Client: The target is a bacterial HTH hxlR-type domain-containing protein: MENCGFATALRAIEGKWKVDILCELGKAARRFGRLRQAIPLISEKMLAQQLRELEADGLVSRTTYPEIPPKVVYALTERGAALNVAAAALCKWGEEFGGDNKVRPEARVVAAG

The starting antibody Fv is: VH: DVQLQESGPSLVKPSQTLSLTCSVTGDSITNNFYSWIRKFPGNRLEYMGYVFSSGNIYYNPSLKSRISITRDTSKNQYYLDLNSVTTEDTATYYCANDYDFYWGQGTLVTVSA VL: DIVLTQSPATLSVTPGNSVSLSCRASQSVRRNLHWYQQKSHESPRLLIKYASTRESGIPSRFRGRGRGTRFRLSINSVETEDFGMYFCQQTKGDLETFGGGTKLEIK

In silico complex, binder last:
């Protein structure tokens, strides 16, 4: 897996919270506070750290709008959106084949797209 | 376009409180994490604490008994109070924007009888 | 606390030669390590962010590499304006920390 495209994709989302952040940004562009509310267990420091890493990897953009006061919004880049499409397939696989506790039908949370 | 400017007294007597102001222009202090950092004689740097976008504060544990960081969003300023100073608190004090790596010019504070 | 250990403490070099500065973290910071230059009476100047990304306006002779606990800053063909203090910063921990610095001086 060291130099294959699958391993490259996995490294891009490594870390505890990156999948959650990408999932939320797949729904809409968000300000920092909105992201934090959507991921209630993440600390502010961790959210900032994960966003900085995602921006450095070209998956998330941070745009400052010249309002008064200035508004900062995070959004998926084209690369980030493409990664979310690929991640949705993995999520569907996990819902269908993952885990040893799939013996009972239940309502399932739809994977974020 | 973001500028940070430290202001406050350059001389403080031992046992008194060191109080500094950081004035921020070009960004709202609620869009980013803003911090206080100091540089001792001999070039050692120490992170003192930061105020999060939410207004929550993180303090360096080694300073927690003596430090207070506050902010005034209407003035776009945040503040440092360091109590019970000694000559070992002599340092150049910087305010900084954590996400974008902007630093103020720094202000030297000397603690001397 | 995540301790950053920079080595060597001082590097003496003749302009035109190349150097490499080391920063070691006491635990993994992944790529959350940044390099600064600071000259006398100036604020720190960001050179490299996230281990290897050069900040806008920084000459290509500056290169960062590393991941995890071991990081290096390379300066190819040192110029006279490069002399000064260099330090690393980690931003992974709740408490951000700095290395003790490396002084780059003329031989």
């Amino acid at each position: 897996m060291e130099n294959c495209g699958f391993a490259t994709a996995l490294r891009a989302i490594e870390g505890k919270w990156k999948v959650d952040i990408l999932c939320e940004l797949g729904k809409a562009a968000r300000r920092f506070g909105r992201l934090r509310q959507a991921i209630p267990l993440i600390s502010e420091k961790m959210l900032a750290q994960q966003l900085r890493e995602l921006e450095a990897d070209g998956l998330v953009s941070r745009t400052t709008y010249p309002e008064i006061p200035p508004k900062v919004v995070y959004a998926l880049t084209e690369r980030g959106a493409a990664l979310n499409v690929a991640a949705a397939a993995l999520c569907k696989w996990g819902e269908e084949f993952g885990g040893d506790n799939k013996v009972r039908p239940e309502a399932r949370v739809v994977a974020a797209g | 376009d973001v500028q940070l400017q430290e202001s406050g007294p350059s001389l403080v007597k031992p046992s008194q409180t060191l109080s500094l102001t950081c004035s921020v222009t070009g960004d709202s202090i609620t869009n980013n994490f803003y911090s206080w950092i100091r540089k001792f004689p001999g070039n050692r740097l120490e992170y003192m604490g930061y105020v999060f976008s939410s207004g929550n504060i993180y303090y360096n544990p080694s300073l927690k008994s003596r430090i207070s960081i506050t902010r005034d969003t209407s003035k776009n300023q945040y503040y440092l109070d360091l109590n019970s100073v000694t000559t070992e608190d002599t340092a150049t004090y910087y305010c900084a924007n954590d996400y974008d790596f902007y630093w103020g010019q720094g202000t030297l504070v000397t603690v001397s009888a | 606390d995540i301790v950053l250990t920079q080595s060597p403490a001082t590097l003496s070099v003749t302009p035109g030669n190349s150097v490499s500065l080391s920063c070691r973290a006491s635990q993994s910071v992944r790529r959350n390590l940044h390099w600064y230059q600071q000259k006398s009476h100036e604020s720190p100047r960001l050179l490299i962010k996230y281990a290897s990304t050069r900040e806008s306006g920084i000459p290509s002779r500056f290169r960062g590499r590393g991941r995890g606990t071991r990081f290096r800053l390379s300066i190819n063909s040192v110029e006279t304006e490069d002399f000064g203090m260099y330090f690393c910063q980690q931003t992974k921990g709740d408490l951000e920390t700095f290395g003790g610095g490396t002084k780059l001086e003329i031989k």

How does it sit?

Consultant: All structures and binding effects here are computed predictions, with no measurements behind them. Each chain is numbered sequentially; HC and LC mark the antibody's heavy and light chains, and unprefixed residues are the target's.

The Fv covers the helix carrying Glu44 through Asp57. HC CDR2 meets Glu44 and Lys45, while HC CDR3 engages Arg52, Glu55 and the strand residue Arg62. The LC forms salt bridges with Lys45, Glu53 and Asp57.

Client: What does HC S54D do?

Consultant: Predicted affinity is far lower. HC Ser54 hydrogen-bonds to Glu44 through both backbone and side chain. Aspartate would put one negative charge beside another, which may explain why no reliable pose emerges. The starting design remains the baseline, and only improvements replace it.

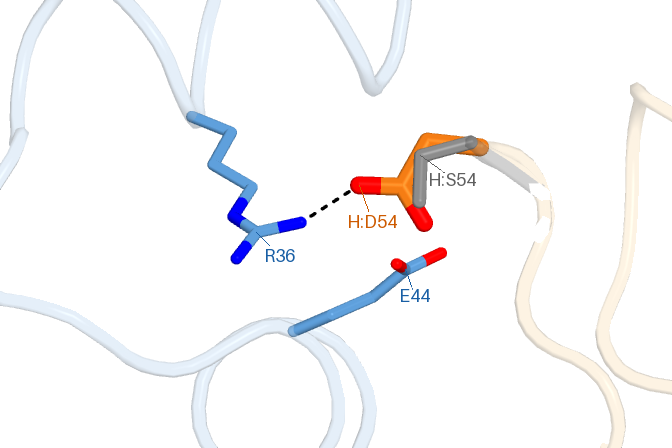
HC S54D near target Arg36 and Glu44, with the old side chain gray, the new one orange and target residues blue. In every panel, a dashed line is a polar contact in that particular model; the text follows the consensus of the predictions, so the two can differ.

Client: And HC G26D/Y50T/D100S?

Consultant: This variant is predicted to impair binding severely. In the baseline, HC Gly26 has no steady contact, HC Tyr50 grazes Lys45 and HC Asp100 pairs with Arg62. Serine cannot keep that salt bridge, but with three swaps and an uncertain pose, the cause is unresolved.

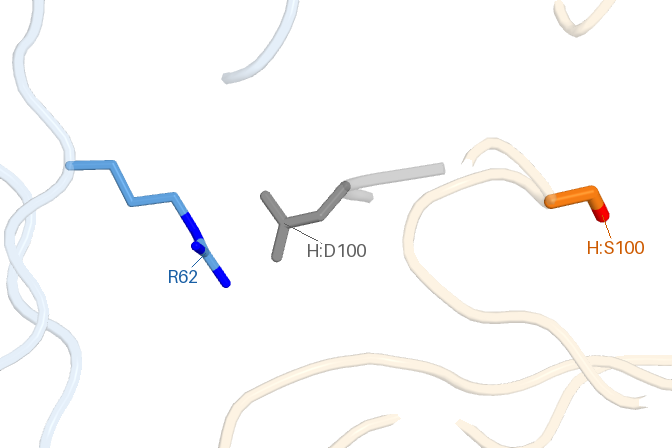
HC D100S near target Arg62, with the variant overlaid on the baseline pose.

Client: How about HC N56D with LC R30G?

Consultant: Predicted affinity is lower. HC Asn56 trades its hydrogen bond to Glu44 for a like-charge encounter. Glycine in LC CDR1 gives up the arginine's hydrogen bond to Gln49 and salt bridge with Glu53. Both changes look unsuited to these acidic partners.

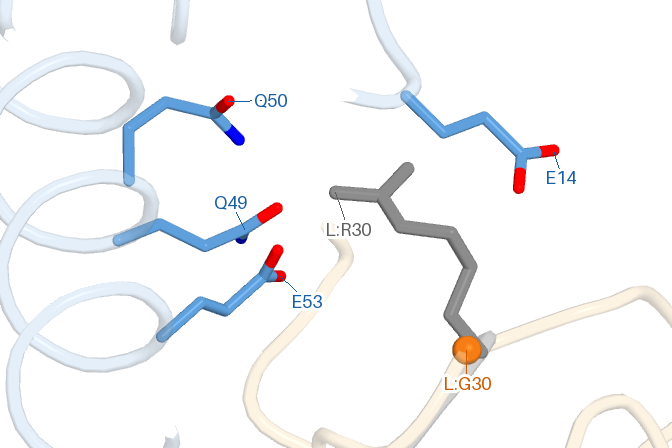
LC R30G with target Glu14, Gln49, Gln50 and Glu53.

Client: What happens with HC S54I/N56S?

Consultant: Predicted affinity is much lower, with no dependable pose. Both original side chains hydrogen-bond to Glu44. Isoleucine cannot do that, and the shorter serine may not reach.

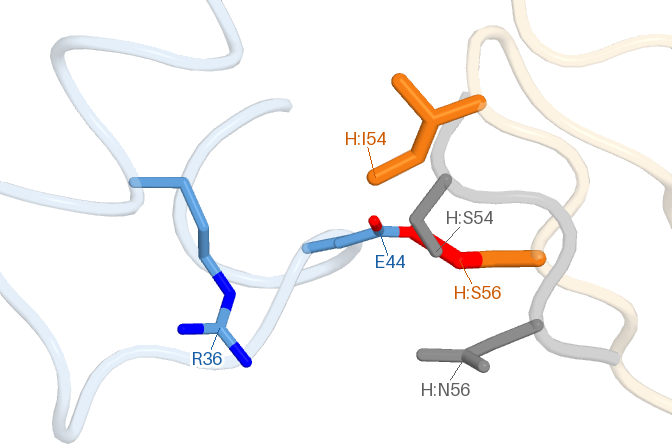
HC S54I/N56S beside target Arg36 and Glu44.

Client: And HC S54N alone?

Consultant: It is predicted to impair binding greatly, and the pose is again uncertain. Asparagine is neutral and can donate hydrogen bonds, so charge cannot be the whole story at this position. Serine's small size and hydroxyl geometry probably suit Glu44.

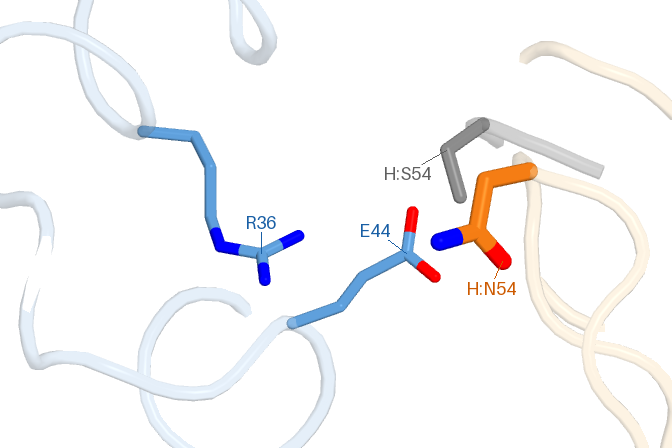
HC S54N near target Arg36 and Glu44.

Client: What about HC F52A/N56G?

Consultant: Predicted affinity is far lower. The swaps remove the ring lying against Glu44 and Lys45 and the amide bonding to Glu44. No convincing pose is found, perhaps because HC CDR2 has too little left to grip with.

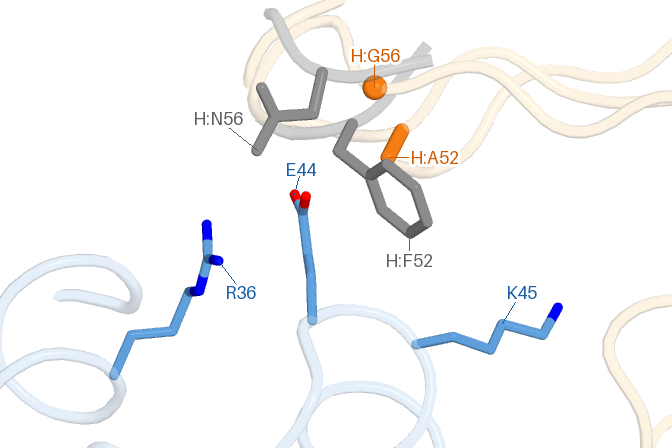
HC F52A/N56G with target Arg36, Glu44 and Lys45.

Client: How does HC F33D/Y99I fare?

Consultant: The pair is predicted to impair binding heavily. HC Phe33 nestles among Phe32, Glu44, Lys45 and Ala48, while HC Tyr99 rests on Arg52 and Arg62 and hydrogen-bonds to Glu55. Losing both rings plausibly strips the interface's core, though the variant has no trustworthy pose to confirm it.

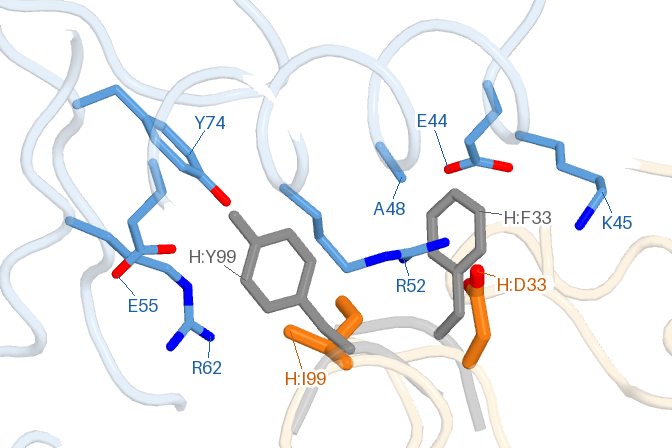
HC F33D/Y99I among target Glu44, Lys45, Ala48, Arg52, Glu55, Arg62 and Tyr74.

Client: And HC N31F?

Consultant: Predicted affinity is sharply lower. HC Asn31, in CDR1, hydrogen-bonds to the Pro70 backbone and touches Val72. Phenylalanine loses the amide and may be too bulky, but its placement is uncertain.

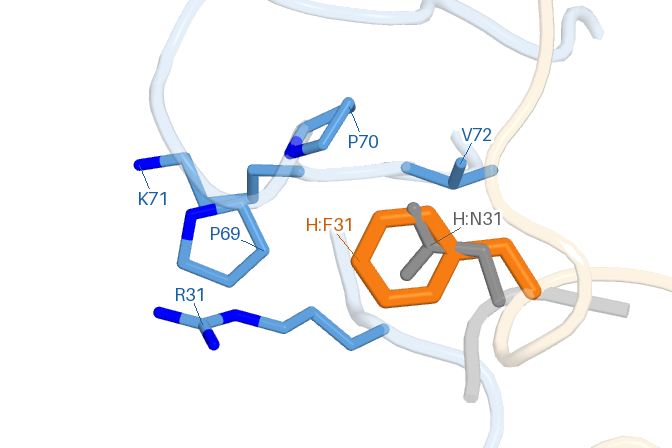
HC N31F near target Pro69, Pro70, Lys71 and Val72.

Client: What about HC N31I/S53E/F101M?

Consultant: This variant is predicted to improve binding and becomes the baseline. HC Ile31 lies against Pro70 and Val72, and its backbone hydrogen-bonds to Arg62. HC Glu53 only brushes Phe32, Glu44 and Tyr74, while HC Met101 gives up phenylalanine's contact with Arg52. HC Tyr50 settles onto Lys45, and HC Asp100 loses its Arg62 salt bridge, so that bridge appears dispensable. A compact hydrophobe plausibly suits proline and valine, although no single swap can be credited.

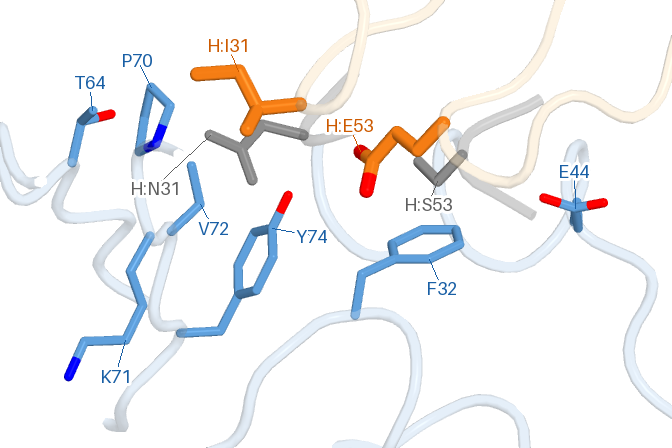
HC N31I/S53E with target Phe32, Glu44, Pro70, Val72 and Tyr74.

Client: How about HC Y50D/S54L with LC K92R?

Consultant: Predicted affinity is lower. HC Asp50 replaces packing on Lys45 with a salt bridge. HC Leu54 touches Phe32, Gly33, Arg36 and Glu44, bonding to Glu44 through its backbone instead of a hydroxyl. LC Arg92, like the lysine, scarcely meets Gln49, and LC Arg30 loses its Glu53 salt bridge. The added contacts evidently do not repay the losses.

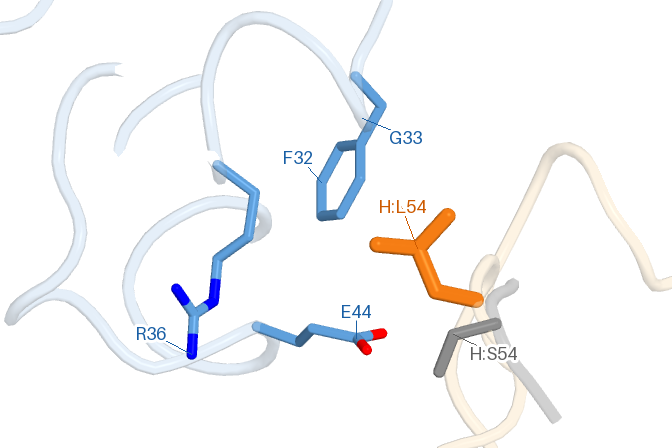
HC S54L with target Phe32, Gly33, Arg36 and Glu44.

Client: And HC F52M?

Consultant: Predicted affinity is higher, so this swap joins the baseline. Methionine keeps the contact with Glu44 but releases Lys45. Meanwhile, HC Phe33 regains its packing on Glu44, and HC Glu53 and HC Ser54 gain backbone hydrogen bonds to it. The flexible side chain probably lets the loop settle better around that glutamate.

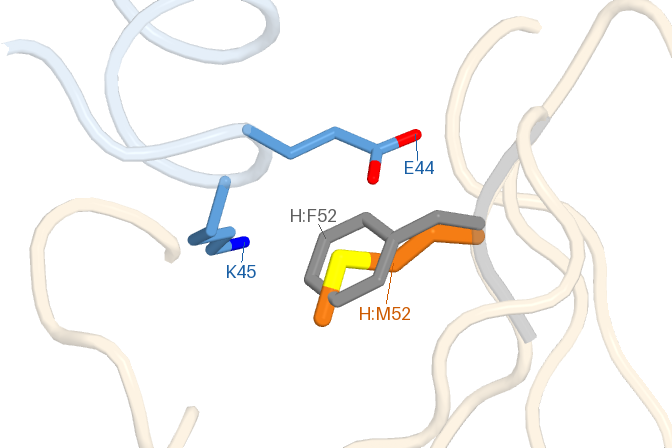
HC F52M beside target Glu44 and Lys45.

Client: What does HC N32D with LC D94Y do?

Consultant: The pair is predicted to improve binding, and both enter the baseline. HC Asp32 exchanges a hydrogen bond to Arg62 for a salt bridge with Arg52. In LC CDR3, where aspartate only skimmed Lys45, LC Tyr94 covers Lys45 and Met46 and hydrogen-bonds to Ser43. Its ring suits those long side chains and its hydroxyl finds a polar partner, though either swap could drive the gain.

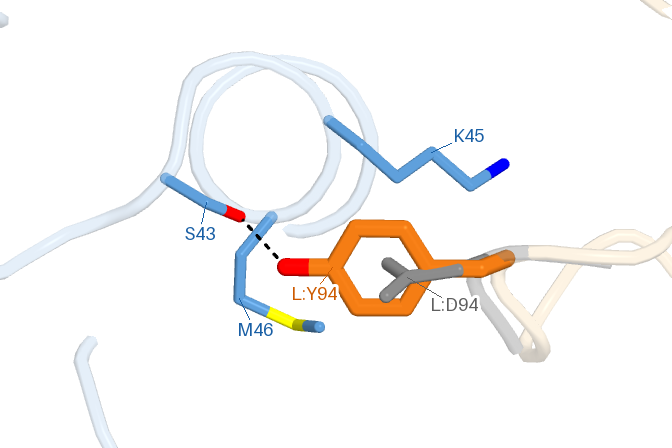
LC D94Y with target Ser43, Lys45 and Met46.

Client: What about HC M52F with LC Y94M?

Consultant: Predicted affinity is much lower. The restored HC Phe52 touches Lys45 again, but HC Glu53 loses its backbone bond to Glu44. LC Met94 keeps Lys45 while losing Ser43 and Met46, suggesting that hydrophobicity alone does not replace tyrosine.

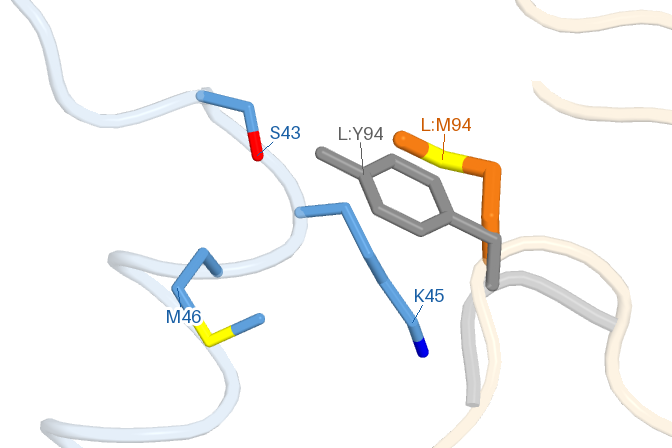
LC Y94M near target Ser43, Lys45 and Met46.

Client: And HC F33W with LC K92R/Y94I?

Consultant: They are predicted to impair binding substantially. HC Trp33 retains Glu44, Lys45 and Ala48 but loses Phe32, and HC Glu53 loses its hold on Phe32 and Glu44, perhaps displaced by the larger ring. LC Ile94 merely grazes Lys45. LC Arg92 adds a hydrogen bond to Gln49, but LC Arg30 loses its own.

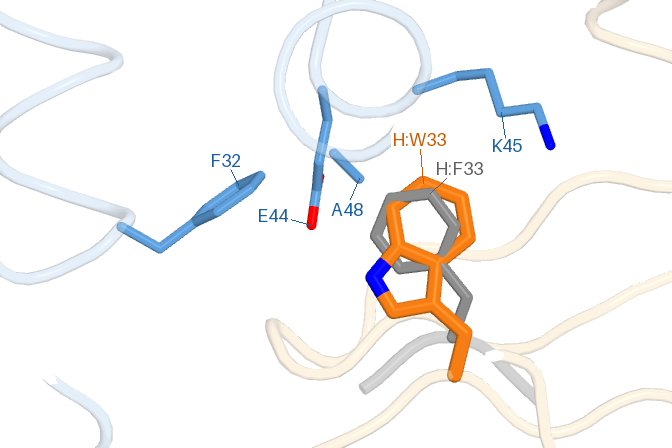
HC F33W among target Phe32, Glu44, Lys45 and Ala48.

Client: How does HC M52F with LC R30G/K92L fare?

Consultant: Predicted affinity is far lower. With HC Phe52 back, HC Glu53 and HC Ser54 lose their backbone bonds to Glu44. LC Gly30 abandons Glu14, Gln49 and Glu53, and LC Leu92 drops the backbone bond to Gln49. Removing LC Arg30 also ends its like-charge approach to Lys18, apparently too little compensation.

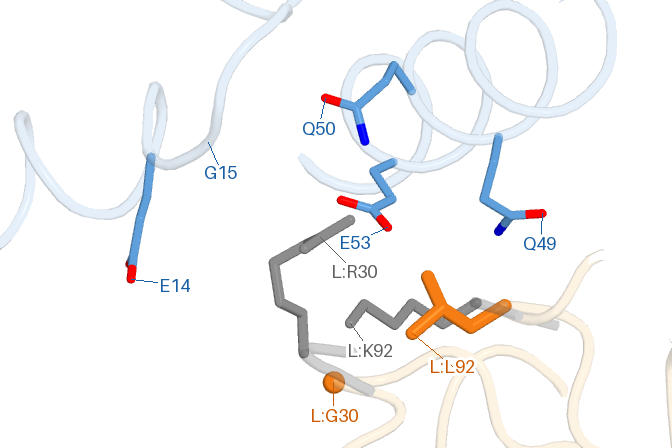
LC R30G/K92L with target Glu14, Gly15, Gln49, Gln50 and Glu53.

Client: And HC E53K with LC Y94D?

Consultant: This variant is predicted to impair binding. HC Lys53 keeps the Phe32 packing and the backbone bond to Glu44, and adds a hydrogen bond to Tyr74. LC Asp94, however, hardly reaches Lys45 and loses Ser43 and Met46, while HC Asn56 lets go of Glu44. Losing tyrosine is a likely cause, though it is not isolated.

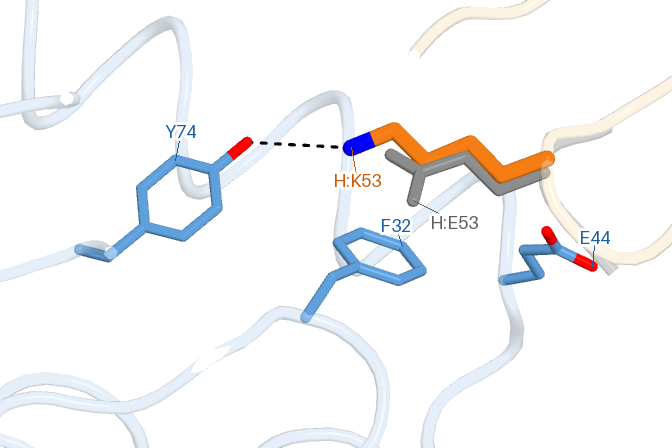
HC E53K with target Phe32, Glu44 and Tyr74.

Client: Which design is best overall?

Consultant: The one carrying HC N31I/N32D/F52M/S53E/F101M and LC D94Y. Its predicted affinity is far higher than the starting design's, and its modelled interface is confident.

Its sequence is: VH: DVQLQESGPSLVKPSQTLSLTCSVTGDSITIDFYSWIRKFPGNRLEYMGYVMESGNIYYNPSLKSRISITRDTSKNQYYLDLNSVTTEDTATYYCANDYDMYWGQGTLVTVSA VL: DIVLTQSPATLSVTPGNSVSLSCRASQSVRRNLHWYQQKSHESPRLLIKYASTRESGIPSRFRGRGRGTRFRLSINSVETEDFGMYFCQQTKGYLETFGGGTKLEIK

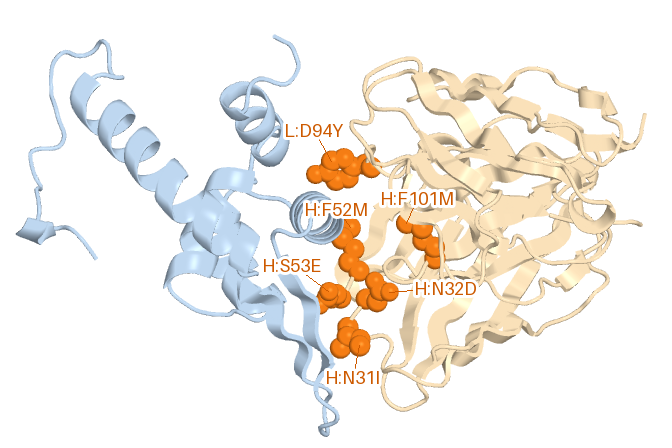
The final complex, with the target pale blue, the binder pale orange and side chains changed from the start as orange spheres.

Client: So what does this target want from a binder?

Consultant: The predictions favor surrounding Glu44 with neutral hydrogen-bond donors, HC Ser54 and HC Asn56, supported by flexible HC Met52 and the ring of HC Phe33. Single swaps support the serine and methionine directly; the other preferences are inferred from combinations and contacts.

Lys45 suits aromatic cover from HC Tyr50 and LC Tyr94, plus a salt bridge from LC Glu96. Arg52 takes acidic partners, HC Asp32 and HC Asp98, alongside HC Tyr99. Glu53 and Asp57 pair with LC Arg30 and LC Arg31, and compact HC Ile31 fits against Val72.

Avoid acids at HC positions 54 and 56, larger replacements for HC Ser54, phenylalanine at HC position 31, and stripping away the interface rings at HC 33, HC 99 and LC 94 or the charge of LC Arg30.